# Side-chain replacements in a minibinder against a bacterial TIR domain

## The starting design

The starting design is a 92-residue minibinder modelled against a TIR domain-containing protein from *Bradyrhizobium septentrionale*.

Target sequence: MTGRAQNEDYVKSILKQRMKQSDAFGVVVGESTKYLHKFVRWEIELALELGLPMVISNLNNKAEMDPDRCPAILRDVCAIHVPFKKDAIKYVLENFPRALHTFSAEERAKGWRYYNRPEWYKSMGLYEFSNFRCH

Starting binder sequence: DEEDKKSKKLVKFIKALRKFAKKKNIKDFDFDELNPEDDDGDITAVLGAYNKKYNKKAIKVLEAMIDLLELDDEEFEEKLKNFDDDFDKIFN

The binder's second strand pairs with the target strand spanning F25 to V28. Its first helix reaches target L59 and R69, while its second lies along target F84, K86, I89 and K90. Hereafter, residues belong to the binder unless labelled as the target's.

Each round modifies the baseline, the best design so far, and is compared with it. All structures and changes in binding are predictions, and none has been measured.

## L47A/L62A

With L47A/L62A, predicted binding holds steady. On the second strand, A47 rests against target F25, replacing the leucine's contacts with target G26 and V28. On the second helix, A62 almost loses touch with target I89. Neither leucine seems essential here, and the baseline stands.

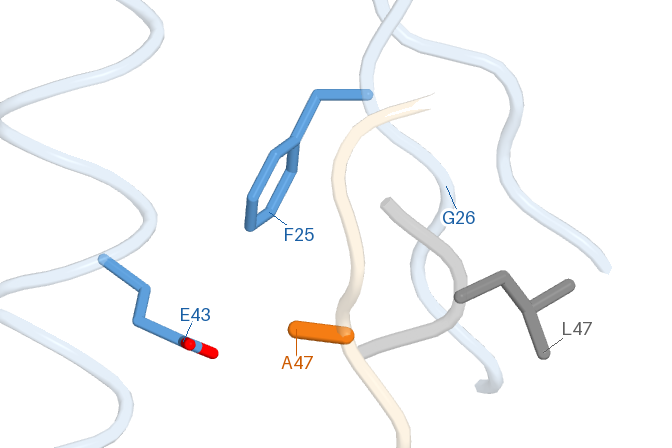
L47A near target F25, G26 and E43, with the old binder laid onto the new pose, the old side chain gray, the new one orange and target residues blue. Each close-up shows one of several predicted models, with close polar atoms joined by dashes; the text goes by what most predictions agree on, which may be fewer bonds.

## L47F/I59V

L47F/I59V makes no appreciable difference to modelled complex formation. F47 only grazes target G26, and the shorter V59 gives up the second helix's packing against target K90 and E94. Extra bulk at position 47 brings no extra contact, and neither replacement is kept.

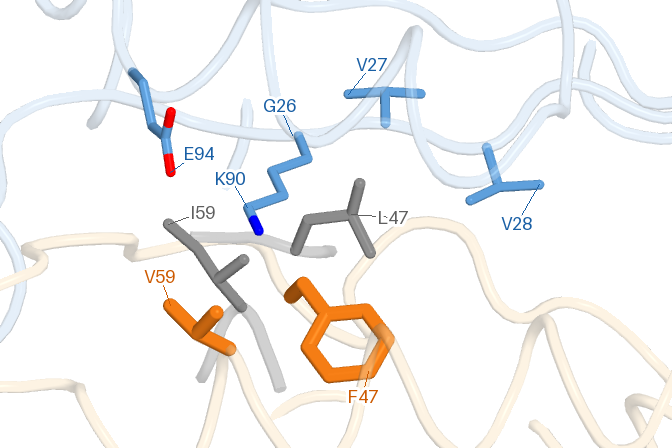
L47F/I59V with target G26, V27, V28, K90 and E94.

## N35G/A49H

N35G/A49H is a predicted improvement and becomes the baseline. Loop position 35 has no lasting target contact before or after. On the second strand, H49 keeps the backbone hydrogen bond to target S22 and adds packing against target M19 and F25. The ring plausibly fills space that alanine leaves empty, although the glycine may also contribute.

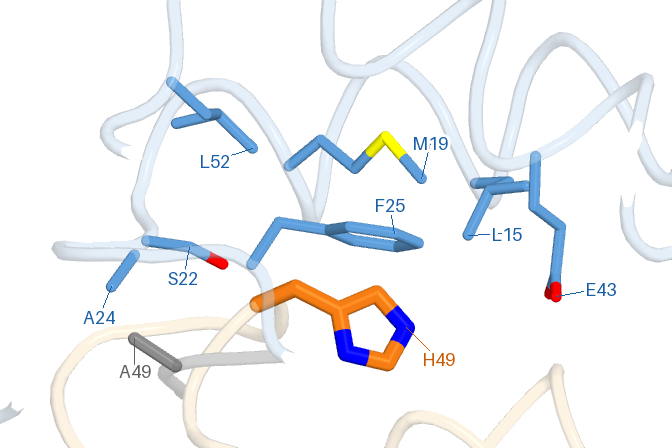
A49H among target L15, M19, S22, A24, F25, E43 and L52.

## K52R/N55K

K52R/N55K is expected to make the binder much more potent, and both replacements are carried forward. In the loop after the second strand, R52 keeps the lysine's backbone bond to target Q21. It adds hydrogen bonds to the backbone of target K20, Q21 and S22, and packs along target Q21 to D23. Arginine's several donors suit the exposed carbonyls at the end of a helix.

On the second helix, K55 turns a hydrogen bond with target D23 into a salt bridge and also reaches the backbone of target L93.

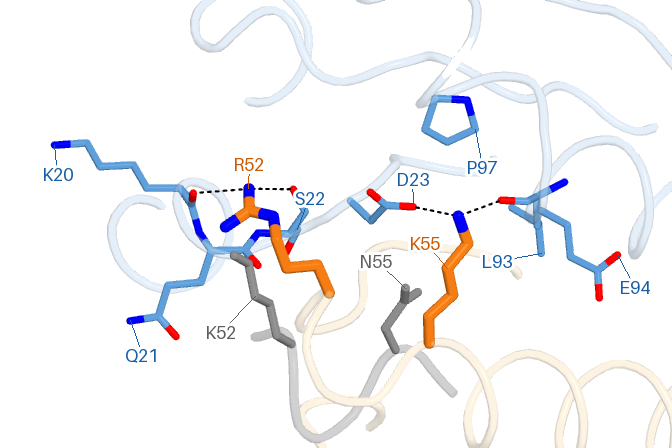
K52R/N55K with target K20 to D23, L93, E94 and P97.

## E3Q/T44E

Introducing E3Q/T44E loosens predicted binding, so the baseline remains. On the first helix, Q3 packs against target N60 but forfeits the salt bridge to target R69 and contacts with target E31 and L59. Loop residue 44 shifts from target V40 to target S32 and T33. The lost charge pair is a plausible cause, though the two effects are not separated.

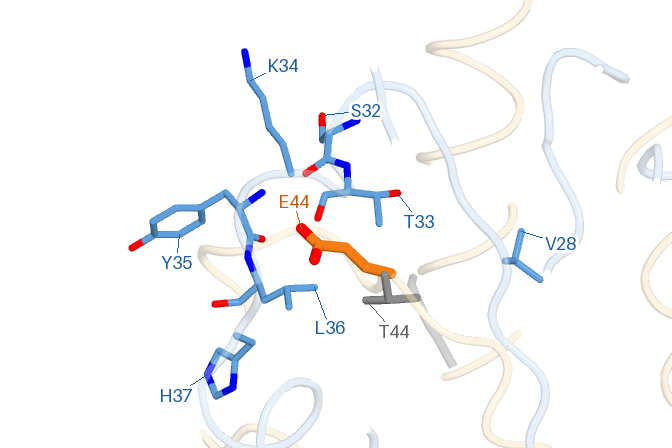
T44E with target V28 and S32 to H37.

## D42Y/H49M

For D42Y/H49M, the computed result is no real change, and the pair is set aside. Y42 settles against target S32, which the aspartate only brushes. M49 retains target M19 but loses the histidine's contacts with target L15, R18, S22 and F25. Either methionine fills the site adequately or the tyrosine compensates.

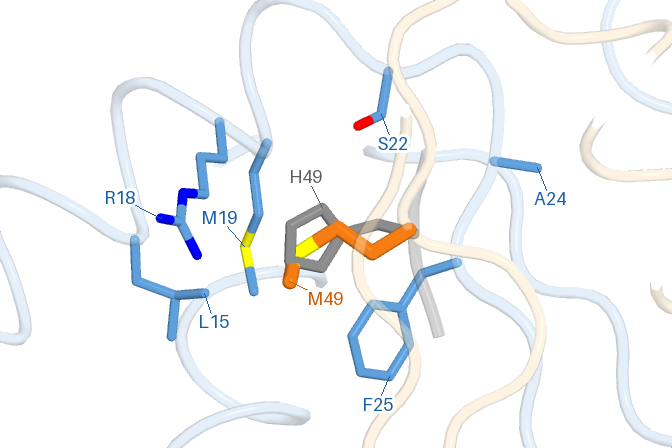
H49M among target L15, R18, M19, S22, A24 and F25.

## E33N/K55E

E33N/K55E falls behind the baseline in predicted binding. On the first strand, N33 sheds an unfavorable approach to target E43, but also a salt bridge to target R18. E55 exchanges the bridge to target D23 for one to target R98 and sits near the like charge of target E94. The two nearby acids probably suit lysine better.

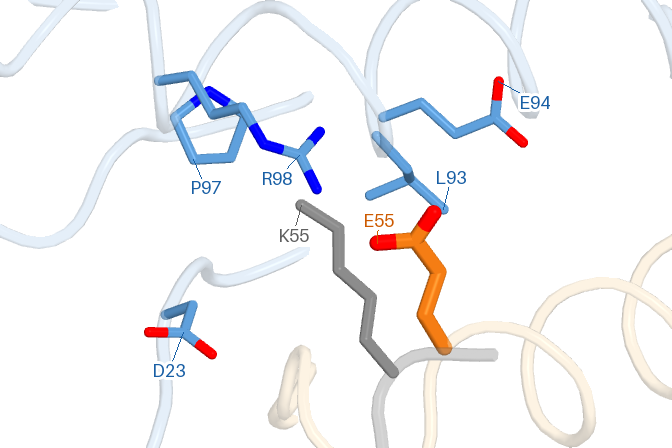
K55E with target D23, L93, E94, P97 and R98.

## L10F/D40L

L10F/D40L is expected to lower potency and is discarded. F10, on the first helix, packs against target V28 more fully than leucine does, while V46 loses that contact and L47 gains it. Loop position 40 engages the target in neither form. These contacts do not clearly explain the loss.

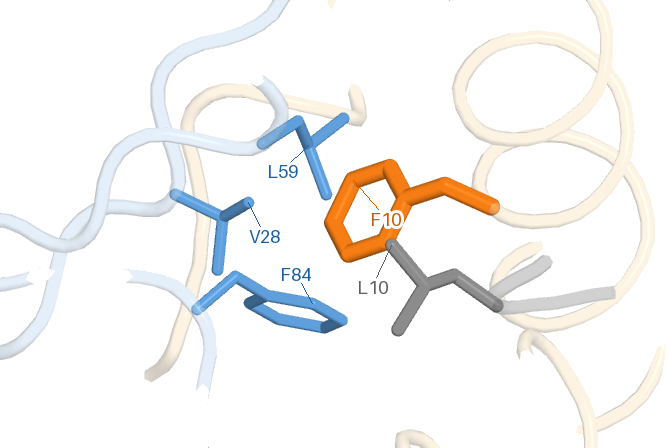
L10F beside target V28, L59 and F84.

## R52T/K55Y

With R52T/K55Y, modelled binding becomes far looser, and the baseline is retained. T52 hydrogen-bonds to target D23 but abandons the arginine's network along target K20 to S22. Y55 lies against target E94, without the salt bridge to target D23 or the bond to target L93. Removing both long, positive side chains appears to dismantle this polar anchor.

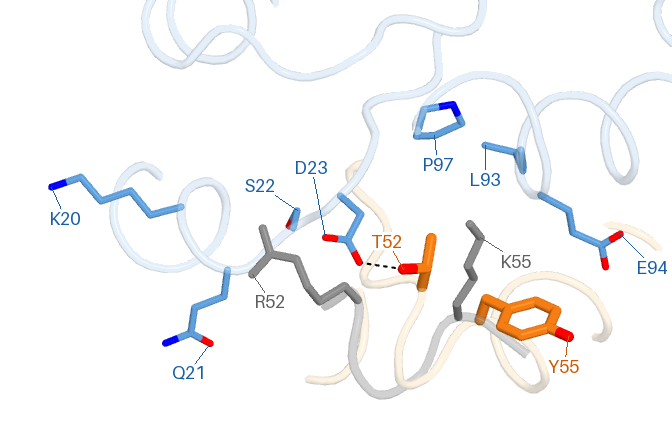
R52T/K55Y with target K20 to D23, L93, E94 and P97.

## D30F/T44E/L69T

D30F/T44E/L69T yields a predicted gain in complex formation and becomes the baseline. On the first strand, F30 still packs against target R18 but cannot keep the salt bridge. T69, on the second helix, loosens contact with target F84. E44 leaves target V40 and hydrogen-bonds to target T33 through its own backbone, and to the backbone of target H37.

These bonds may outweigh the losses. However, T44E also appears in the E3Q/T44E round, with different contacts and a predicted loss, so any benefit may depend on context.

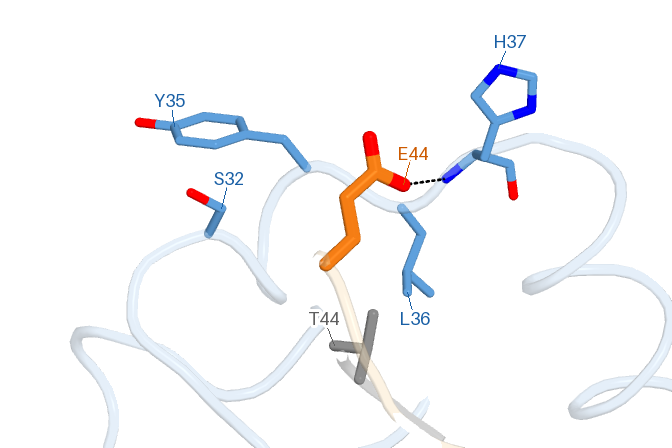
T44E with target S32, Y35, L36 and H37, the old binder laid onto the new pose.

## E3R/E63K

E3R/E63K is a predicted step back from the baseline. R3 loses the bridge to target R69 and the packing on target L59 and N60, only skimming target E31. On the second helix, K63 still lies against target K86. Both replacements bring positive charge to sites with basic partners, which probably disfavors them.

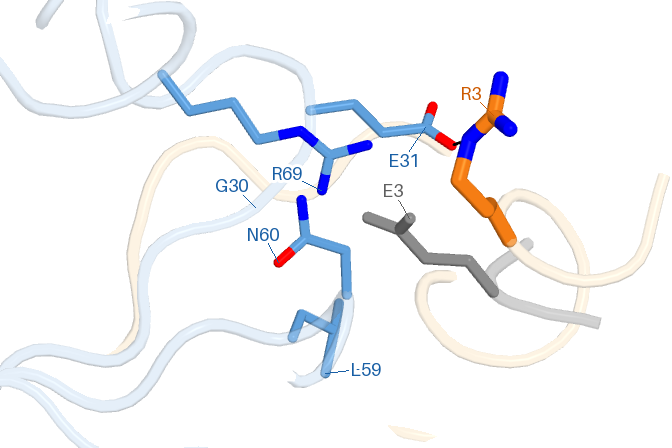
E3R with target G30, E31, L59, N60 and R69.

## E3Y/R52K

E3Y/R52K is expected to bind less potently and is not kept. Y3 extends its packing to target G30 and E31 and bonds to the latter's backbone, but loses the salt bridge. K52 contacts target D23 without the arginine's bonds to target K20, Q21 and S22. Positive charge alone evidently does not reproduce that network, and the tyrosine's broader contact does not offset the combined losses.

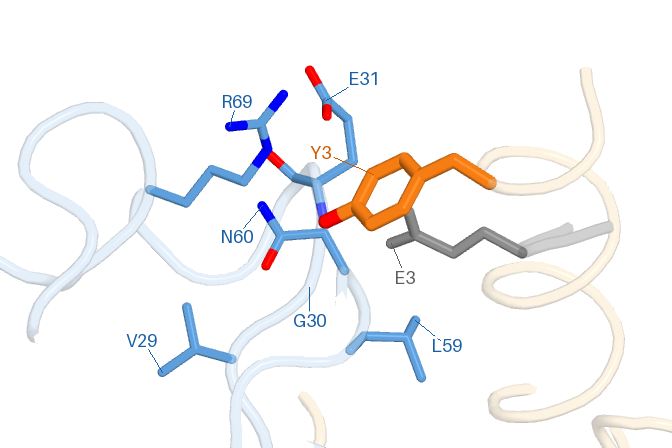
E3Y with target V29, G30, E31, L59, N60 and R69.

## L34M/I59K/E63Q

L34M/I59K/E63Q greatly loosens predicted binding, leaving the baseline in place. M34, on the first strand, preserves packing against target V40. K59 gains a salt bridge to target E94 but loses the isoleucine's packing on target K90 and L93, and Q63 withdraws from target K86. Y50 also loses target D23. The new charge pair may come at the cost of a poorly seated second helix.

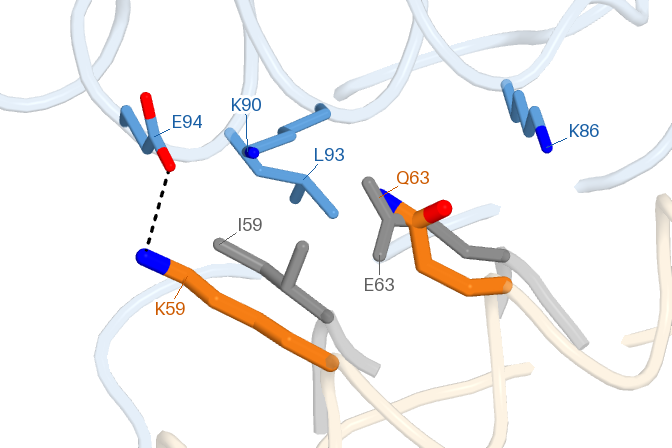
I59K/E63Q with target K86, K90, L93 and E94.

## E3I/K55Y

The computed consequence of E3I/K55Y is weaker complex formation, and it is discarded. I3 packs against target E31, L59 and N60, while Y55 again moves to target E94. The salt bridges to target R69 and D23 both disappear, as does the packing of K6. Nonpolar contact seems an inadequate substitute for these charge pairs.

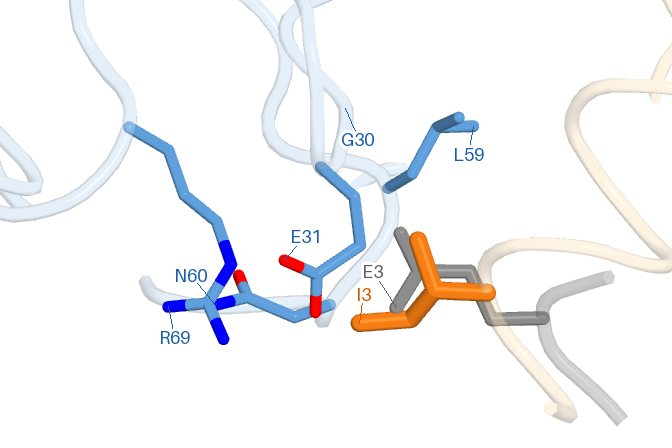
E3I with target G30, E31, L59, N60 and R69.

## E3N/K6G/G48D

E3N/K6G/G48D falls far below the baseline in predicted binding. N3 keeps only target N60, and G6 removes the first helix's packing against target L59 and F84. D48 forms a salt bridge with target R18, but approaches the like charge of target E43 and loses the glycine's backbone pairing with target G26. Both helix contact and strand pairing suffer, which could account for the size of the loss.

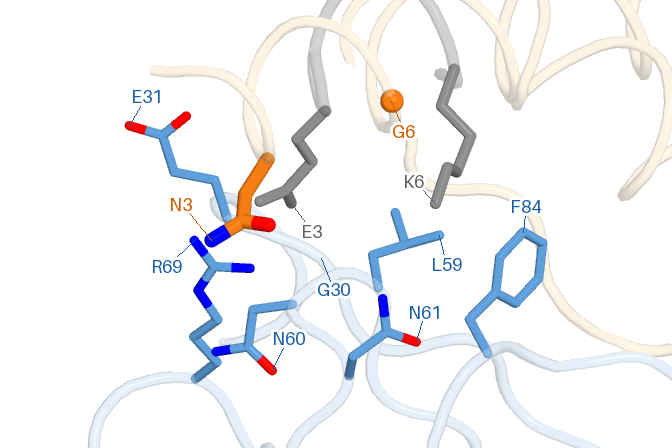
E3N/K6G with target G30, E31, L59, N60, N61, R69 and F84.

## D42N/L47T

D42N/L47T is expected to increase potency and becomes the baseline. Position 42 has no persistent target contact in either form. T47 keeps packing against target F25 and V27, trades target V40 for I44, and hydrogen-bonds to target E43. Threonine favors strands and offers both a methyl and a hydroxyl to this mixed surface, although removing the charge at position 42 may also help.

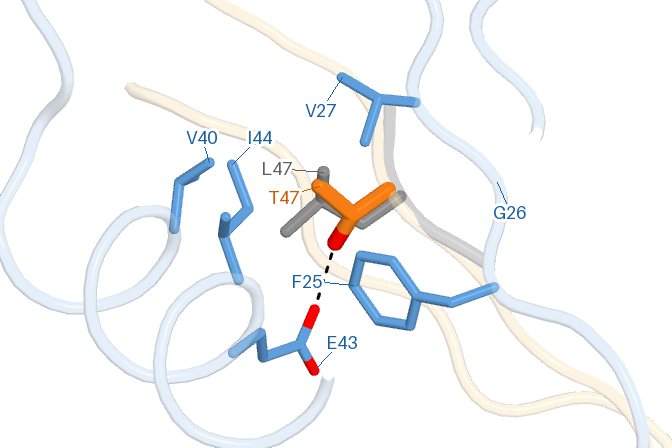
L47T with target F25, G26, V27, V40, E43 and I44.

## What the target favors

The best design carries D30F/N35G/D42N/T44E/L47T/A49H/K52R/N55K/L69T. It is predicted to bind far better than the start, with a confidently modelled interface.

Final binder sequence: DEEDKKSKKLVKFIKALRKFAKKKNIKDFFFDELGPEDDDGNIEAVTGHYNRKYKKKAIKVLEAMIDLTELDDEEFEEKLKNFDDDFDKIFN

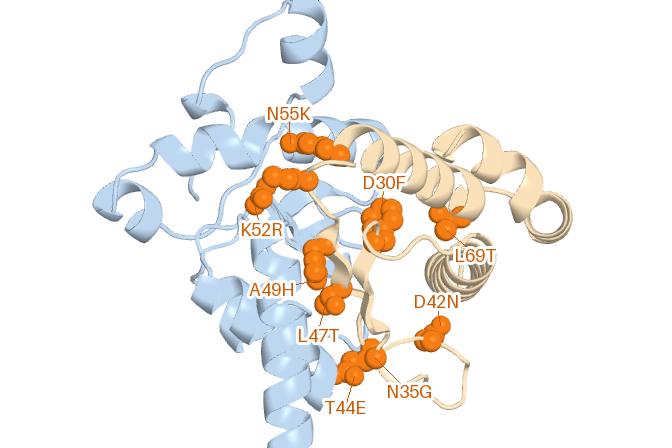
The whole final complex, with the target pale blue, the binder pale orange and side chains that differ from the start as orange spheres.

Because every round combines replacements, individual preferences remain inferences. The predictions most clearly favor R52 against the backbone of target K20 to S22, together with K55 beside target D23. They also favor an acid at position 3 facing target R69, since every round that removes it is predicted to weaken binding.

At the center, the predictions favor V46 and G48 pairing with the target strand, a small polar threonine at 47 near target E43, and a space-filling histidine, or perhaps methionine, at 49 against target M19. E44 can secure the neighboring target loop. K6, M65 and I66 cover target F84, a nonpolar residue at 59 suits target K90 and L93, and the acids E63 and D67 complement target K86.

The changes to avoid, on these predictions, are shortening R52, removing or reversing the charges at 3 and 55, placing lysine at 59 or 63, stripping the side chain from 6, and putting an acid at 48. Added packing or a new salt bridge is not favored when established hydrogen bonds and charge pairs are lost alongside it.